# Fitting a minibinder to a DAC domain-containing protein

An arginine reaching out from a loop marked this site on the target, a DAC domain-containing protein from Candidatus Bipolaricaulota. Arginine offers a partner both a positive charge to pair with and a long side chain to lie against, and the starting 79-residue minibinder used both. All structures and outcomes described here were predicted by a model, and none was tested in the laboratory.

Target sequence: MGGKKDPRLEFLRRTAPGTPLREAVDRIVQFGRGGLIVVADRSAASPIIAAGFELNAPFTPQAIVELSKMDRAVVVDEDLKTILYANAHLIPSPAIPSQETGTRHRVAEQVAREIERLVIAISEDSRQVTLFHGDWRYELQDIQTLLARVSQALQILDRYRRELRELLTELAQLEFERRVFPSHVAAVLQRVLYMMELERDVERTLVELGVHRELPERHLTALMRGVREEMELLVRDFKSDPRPAEEIVDDLLALSAEDALRPDVVLRPLGITTDQEVEEPIPSRGYRLLSKVPRLPISVIERLIEEIGTVDKVYRASRRQLDRVKGIAEARARAIEFGLGRFKNGYTGTMDGF

Starting binder sequence: SEPQRVIDEFRRMTDEAIAQSPEELHEELRNLANFQIDPLQYFMNGGKDGRPLTPEEMRKLAADLYADFQEFIEELKAR

Modelled complex:
């Protein structure tokens, strides 16, 4: 979802472990000398090259390493298939500002700003790899540091998932009592949004992990299973805004992390106001709880809600009232009574679900 | 007891049907069977109204649930 407009993630992906650029960079670092790599098509690069060897050689990580020994820059085509120049003397405009203190990094920053292409600078002394593109500067991070950060985030997500389950269990009981207030709805929605924000942070770090992402990514997927679906069902249950639930969910997902801290802001897309001194309870339609009853199709759930209105009324409905709903006979009516009754009595769901 | 025997027979019948089904379906089939067994016990004890089902009512409910279980098996095989 996030980052599609931001080319920075693509540059991180292109330099992640397991990519040809990363292999070349790692070999240059291992050799013990610095390096300067420009990723640009020939028309973008030629104006800022004063001297060097113009080539048309296949790109391989080993070729980049050998050519980098000639000093100055190596220029690789955007498609990462052809080496265009070696030993290239880069002459960006001296008027372009730079905050870098070393000559290699200063030229790299200036070139990246002038031609708006990815430039990779490798420090001889520190062995640090720095990416430049336009005004963006990024030092590649150590893989073990990235793994540690993901591990910490996954531990927080695990705690948030357990807290979400507890909130949903409490909410279900309040739904039957008609004691759900806006603050209860906000608390659940906020927890989902906090989880999804942290998920986005992990996903960005997974890009930097490249081939090392597999296990952390699998863990993330497991922790987030069902979370978005629960939010969508909550919106359907509590919205007063006439827009389709999908649009309201999109508005919720577009909230900034700062806005998600404010219950009134989180509730606004649903049409729920909190400006009254005395809050009134919000009846629940029952999409979420009825969806947990096995063998109950969505079309039947929709008819139940249309005919009866709210989940507490569905639970209290007589057999005759339920029988009038198309698709409900004795076995289904009893499944509904049992299924809703267990949530009324504090059923917490399975370990892997809600 | 007579109502308990209905539940025991339902469990036996669903266990047998699961065993005769493809292995990849077993988890989903067990989930439905477990969900169907719990309501039988719940209504044997009176449900929300406190009025237990008669043995005849229990047999009817179990038969209806088993027919639905069989239908579910066929639905899963068709995927």
């Amino acid at each position: 979802m996030g980052g599609k407009k931001d080319p920075r993630l693509e540059f991180l992906r292109r330099t992640a472990p397991g990519t040809p650029l990363r292999e070349a960079v790692d070999r240059i670092v291992q050799f013990g000398r610095g390096g300067l790599i420009v990723v640009a098509d020939r028309s973008a690069a030629s104006p800022i090259i004063a001297a060097g060897f113009e080539l048309n050689a296949p790109f391989t990580p080993q070729a980049i390493v050998e050519l980098s020994k000639m000093d100055r820059a190596v220029v690789v085509d955007e498609d990462l298939k052809t080496i265009l120049y070696a030993n290239a003397h880069l002459i960006p405009s001296p008027a372009i500002p730079s905050q870098e203190t070393g000559t290699r990094h200063r030229v790299a920053e200036q070139v990246a700003r002038e031609i708006e292409r990815l430039v990779i600078a490798i420090s001889e002394d520190s062995r640090q790899v720095t990416l430049f593109h336009g005004d963006w500067r990024y030092e590649l991070q150590d893989i073990q540091t990235l793994l540690a950060r993901v591990s910490q985030a996954l531990q927080i997500l695990d705690r948030y998932r357990r807290e979400l389950r507890e909130l949903l269990t409490e909410l279900a009981q309040l739904e039957f009592e008609r004691r759900v207030f806006p603050s209860h709805v906000a608390a659940v929605l906020q927890r989902v949004l906090y989880m999804m924000e942290l998920e986005r942070d992990v996903e960005r770090t997974l890009v930097e992990l490249g081939v090392h992402r597999e296990l952390p990514e699998r863990h993330l997927t497991a922790l987030m299973r069902g979370v978005r679906e629960e939010m969508e069902l909550l919106v359907r249950d509590f919205k007063s805004d006439p827009r389709p639930a999908e649009e309201i969910v999109d508005d919720l997902l577009a909230l900034s992390a700062e806005d998600a801290l404010r219950p009134d802001v989180v509730l606004r897309p649903l049409g729920i106001t909190t400006d009254q001194e005395v809050e009134e309870p919000i009846p629940s339609r029952g999409y979420r709880l009825l969806s947990k009853v096995p063998r109950l199709p969505i079309s039947v759930i929709e008819r139940l809600i249309e005919e009866i209105g709210t989940v507490d009324k569905v639970y209290r409905a007589s057999r005759r009232q339920l029988d009038r709903v198309k698709g409900i006979a004795e076995a289904r009516a009893r499944a509904i009574e049992f299924g809703l009754g267990r949530f009324k009595n504090g059923y917490t769901g399975t370990m892997d679900g809600f | 007891s007579e109502p308990q025997r209905v539940i025991d027979e339902f469990r036996r019948m669903t266990d047998e049907a699961i065993a005769q089904s493809p292995e990849e379906l077993h988890e989903e089939l067990r989930n439905l069977a477990n969900f169907q067994i719990d309501p039988l016990q719940y209504f044997m004890n009176g449900g929300k109204d406190g009025r237990p089902l008669t043995p005849e009512e229990m047999r009817k409910l179990a038969a209806d649930l088993y027919a639905d279980f069989q239908e579910f098996i066929e639905e899963l095989k068709a995927r």

That arginine, Arg295, formed salt bridges with the binder's Asp68 and Glu75 and rested against its Leu32 and Phe72. Nearby, a target helix presented Glu330, Ala331, Arg334, Glu337 and Phe338 to the binder's second and third helices and the loop between them. Each step made one replacement in the current lead, the best design up to that point, and was judged against it.

## Along the target helix

The first step changed Asp64 to Val in the binder's third helix, and the model rated the variant far less likely to bind. The aspartate had sat close to the target's Glu330, so removing its negative charge might have relieved a repulsion. Yet the valine variant could not be placed reliably on the target. Valine branches close to the backbone and suits helices poorly, which may have contributed.

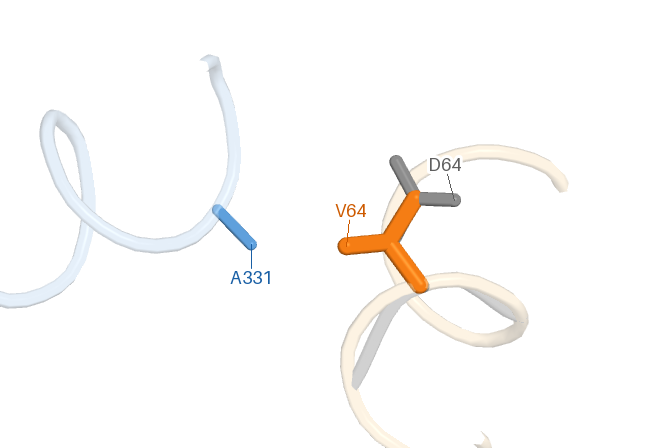
Asp64 to Val, laid onto the earlier design's pose near target Ala331, with the old side chain in gray, the new one in orange and the target residue in blue. The close-ups each come from a single predicted structure, whose polar contacts are dashed; the discussion ignores those that don't recur across predictions.

Changing Tyr42 to Met, in the second helix, made binding less likely by the model. Tyrosine had lain against the target's Glu337 and Phe338, whereas methionine reached only Phe338. The binder's Phe35 picked up a contact with target Ala335, but this apparently did not make up for losing the broad aromatic ring.

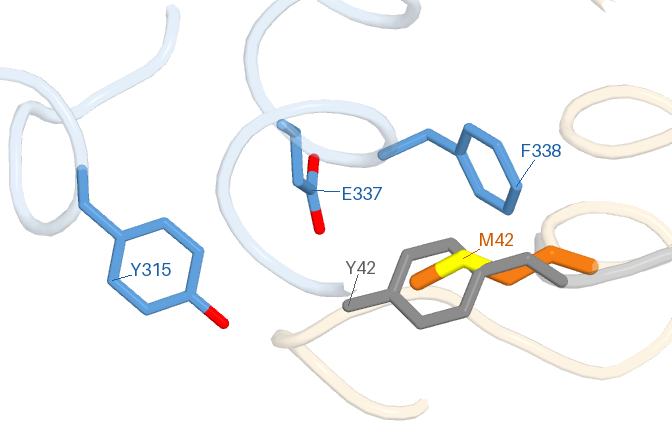
Tyr42 to Met, with target Tyr315, Glu337 and Phe338.

Back on the third helix, Asp64 to Ser lowered the predicted likelihood of binding. Serine removed the like-charge pairing and only grazed the target's Glu330 and Ala331. Since both neutral replacements lost ground, the aspartate may have supported the binder's own helix or complemented the site's arginines at a distance. The direct contacts did not explain its advantage.

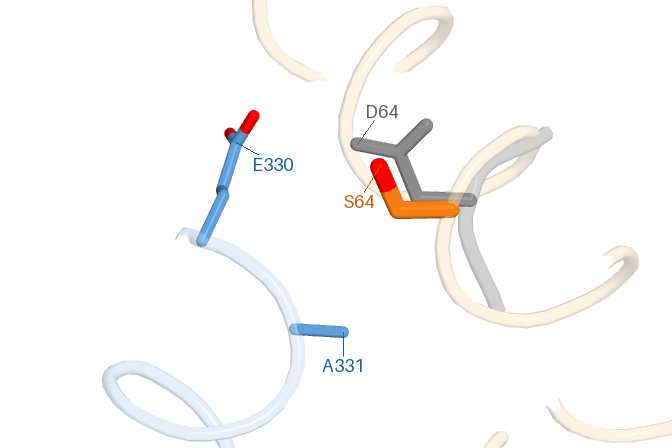
Asp64 to Ser, beside target Glu330 and Ala331.

One helical turn away, Lys60 to Glu gave a design that was less likely to bind, according to the model. Lysine had brushed the target's Glu330, while glutamate kept no lasting contact. The charge reversal plausibly turned a weak attraction into a repulsion.

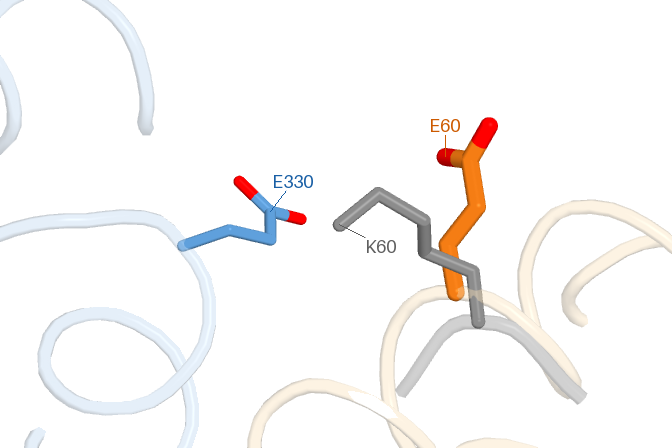
Lys60 to Glu, near target Glu330.

With Asp38 to Ile, in the second helix, predicted binding became far less likely. Aspartate had rested against the target's Phe338, and a hydrophobic side chain might seem a better neighbor for that ring. However, the model found no dependable arrangement for the complex, leaving no new contacts to interpret. The starting design remained the current lead.

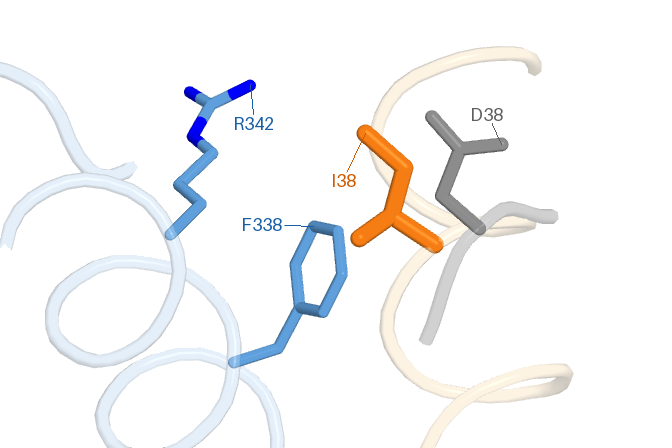
Asp38 to Ile, laid onto the earlier design's pose beside target Phe338 and Arg342.

## The binder's connecting loop

The next step changed Lys48 to Arg in the loop, and the model judged the result more likely to bind. Like lysine, arginine hydrogen-bonded to the backbone of target Tyr315 and lay against Tyr315 and Glu337, while its own backbone bonded to Glu337. With the same partners before and after, the reason for the gain was uncertain, though arginine's flat guanidinium group may have offered better bonding geometry. This variant became the current lead.

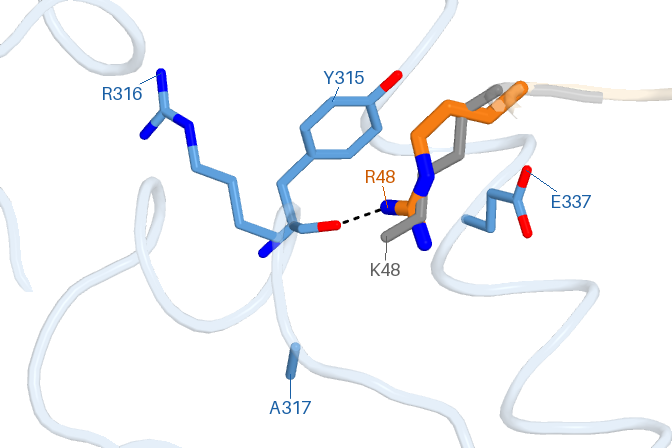
Lys48 to Arg, with target Tyr315, Arg316, Ala317 and Glu337.

Farther along the loop, Leu53 to Met left the design less likely to bind in the prediction. Both side chains leaned on the target's Arg334, so the contacts did not distinguish them. The more flexible methionine may have provided a less settled surface, and leucine stayed.

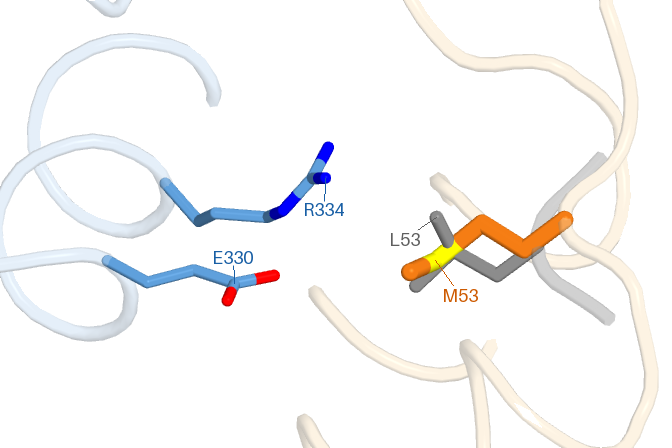
Leu53 to Met, near target Glu330 and Arg334.

## Around the target's Arg295

The modelled likelihood of binding fell sharply with Phe72 to Val, in the third helix. The phenylalanine ring had lain against the target's Arg295, a pairing that can benefit from cation–π attraction, and the smaller valine scarcely reached it. Other binder residues lost target partners too: Leu32 left Arg295, Phe35 left Phe338, and Leu61 left Ala331. Meanwhile, binder Phe43 met Phe338 and binder Arg48 bonded to the backbone of Ala317. These scattered shifts suggested that the ring had helped to seat the whole binder.

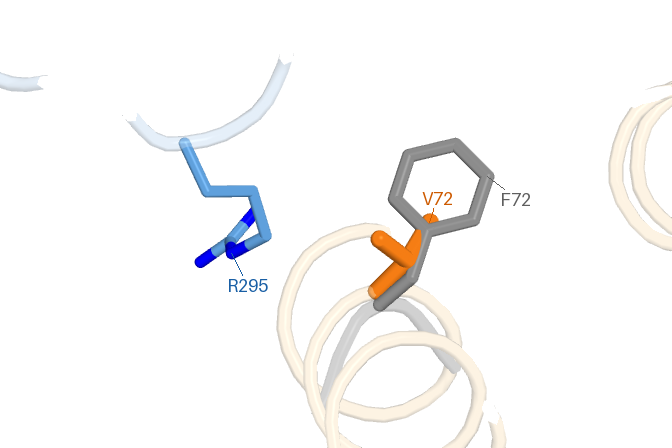
Phe72 to Val beside target Arg295, with the old binder laid onto the new pose.

On the same helix, Asp68 to Glu was far less likely to bind, by the model. Aspartate had nestled against the target's Arg295 and formed a salt bridge with it. Glutamate carried the same charge but lost the bridge, making only glancing contact with Arg295, Ala331 and Arg332. One extra methylene group apparently put the carboxylate out of position, a reminder that salt bridges depend on geometry as well as charge.

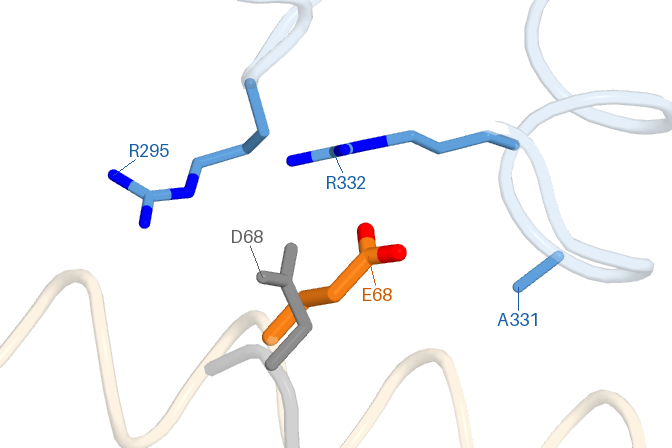
Asp68 to Glu, with target Arg295, Ala331 and Arg332.

## Polar side chains across the interface

Changing Arg48 to Met in the loop made the design much less likely to bind, as the model saw it. Arginine had hydrogen-bonded to the backbone of target Tyr315, and the methionine variant had no trustworthy placement on the target. Methionine is long but its side chain cannot donate a hydrogen bond, so length alone seemed insufficient here.

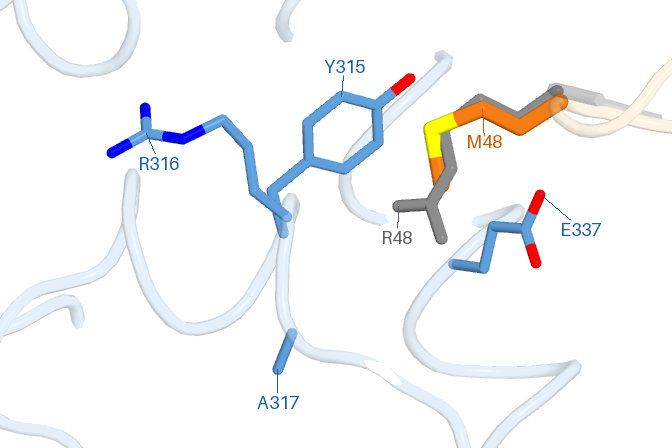
Arg48 to Met, with target Tyr315, Arg316, Ala317 and Glu337.

A large drop in the predicted chance of binding followed Asp38 to Leu in the second helix. Leucine touched the target's Phe338 just as aspartate had, so the contacts gave no explanation. Because leucine suits helices well, the earlier isoleucine result was probably more than a matter of branching. Both outcomes pointed toward a role for aspartate's charge or polarity.

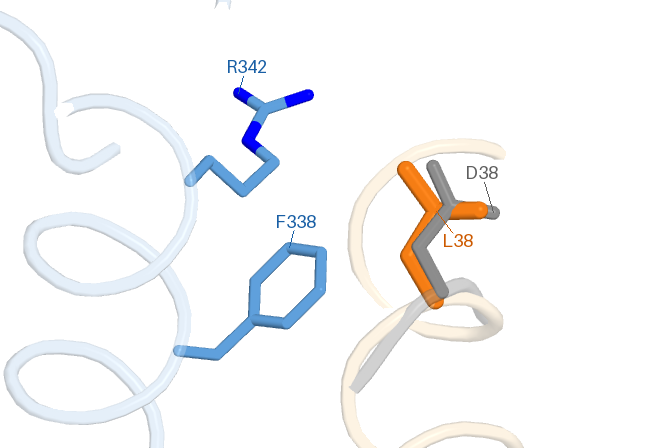
Asp38 to Leu, beside target Phe338 and Arg342.

In the loop, Arg48 to Gln was rated far less likely to bind. Glutamine held none of arginine's contacts with target Tyr315 and Glu337, and the binder's Tyr42 also came away from Glu337. Glutamine can donate hydrogen bonds, but it is shorter and neutral. Taken with the lysine and methionine results, this suggested that the position needed both reach and positive charge.

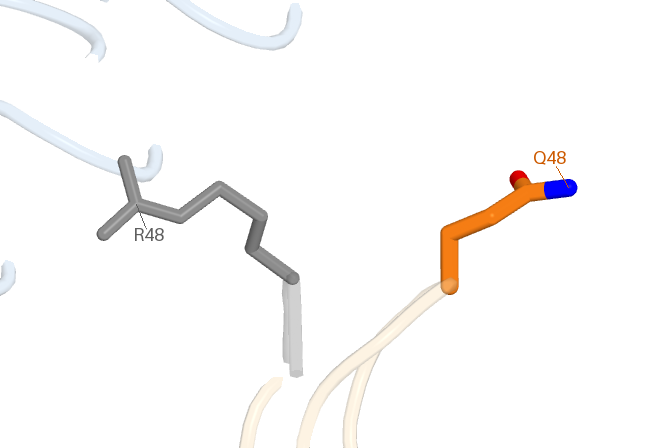
Arg48 to Gln, with the old binder laid onto the new pose and no target residue close enough to be drawn.

The step from Asp68 to Leu, in the third helix, greatly reduced the modelled likelihood of binding. Leucine is similar to aspartate in shape but could not form its salt bridge with target Arg295, and no reliable complex emerged. Glutamate had kept the charge and leucine roughly the shape, so the position appeared to require both. The current lead still differed from the start only by Arg48.

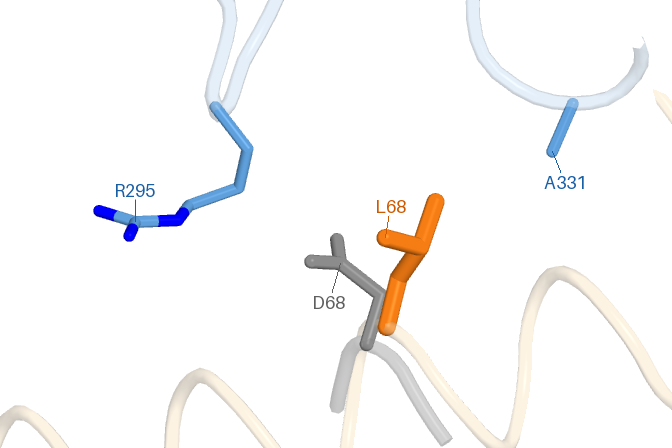
Asp68 to Leu, near target Arg295 and Ala331.

## The second helix and the target's Phe338

Changing Phe35 to Ser in the second helix produced a design more likely to bind, by the model. Phenylalanine had contacted the target's Pro294, Phe338 and Arg342, while serine only skimmed Pro294. Those lost contacts did not account for an improvement, although the bulky ring may have hindered the seating of the helix. Ser35 joined Arg48 in the current lead.

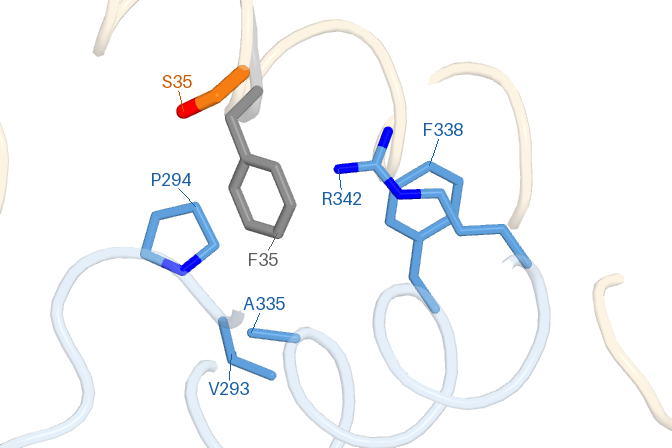
Phe35 to Ser, with target Val293, Pro294, Ala335, Phe338 and Arg342.

Two turns along, Tyr42 to Asn made binding far less likely in the prediction. Tyrosine had spanned the target's Glu337 and Phe338, and with asparagine the model could not settle on a bound position. The short, polar side chain cost more than methionine had in its own comparison, consistent with a need for a large packing surface.

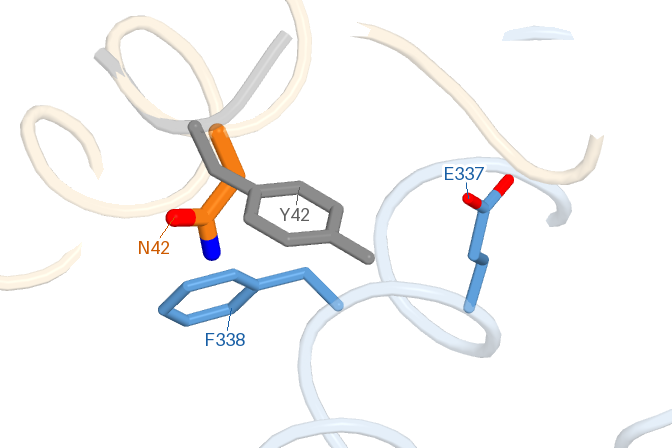
Tyr42 to Asn, laid onto the earlier design's pose beside target Glu337 and Phe338.

Between those positions, Pro39 to Leu raised the predicted likelihood of binding. Proline had touched only the target's Phe338. Leucine kept that contact and extended to Arg334 and Ala335, while the binder's Tyr42 gained a hydrogen bond to target Glu337. Leucine probably filled the space against the target helix more fully. It also restored the backbone NH that proline lacks, which may have steadied the binder's helix, and the replacement was kept.

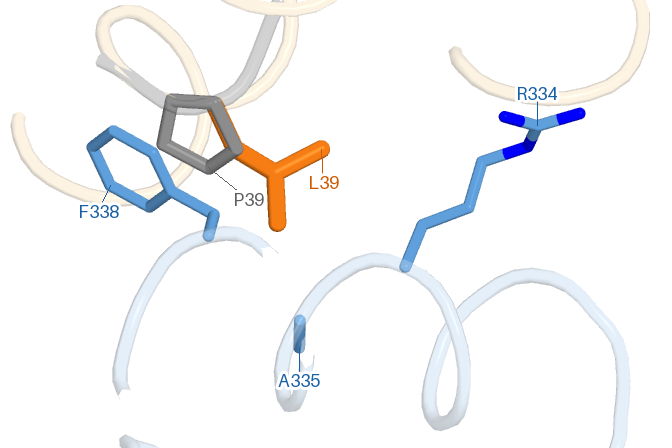
Pro39 to Leu, with target Arg334, Ala335 and Phe338.

## The interface as a whole

The best design combined Lys48 to Arg, Phe35 to Ser and Pro39 to Leu. By the model it was far more likely to bind than the starting design, and its interface was predicted with confidence.

Final binder sequence: SEPQRVIDEFRRMTDEAIAQSPEELHEELRNLANSQIDLLQYFMNGGRDGRPLTPEEMRKLAADLYADFQEFIEELKAR

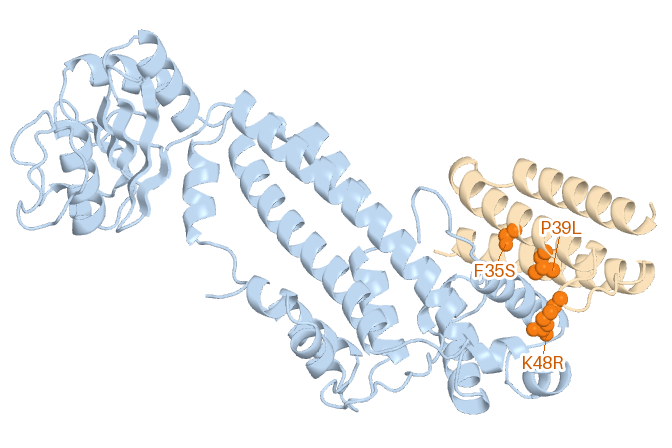
The final complex, with the target in pale blue, the binder in pale orange and the side chains that differ from the start as orange spheres.

Around the target's Arg295, the predictions favored a short acidic side chain at binder position 68 and an aromatic ring at 72, accompanied by Leu32 and Glu75, which were never varied. Along the target helix, they favored leucine at 39 against Arg334, Ala335 and Phe338, tyrosine at 42 across Glu337 and Phe338, and a small serine over phenylalanine at 35. Leucine was preferred to methionine at 53, where it shared target Arg334 with the binder's unvaried Phe43 and Leu61. At 48, they favored a long, positively charged hydrogen-bond donor, with arginine ahead of lysine, to reach the backbone of target Tyr315.

The predictions argued against neutral residues at 48, smaller nonaromatic ones at 42 or 72, hydrophobic ones at 38 and a negative charge at 60. They also favored keeping the aspartates at 64 and 68, even though the first sat near a like charge and the second could be exchanged for glutamate with no change in charge.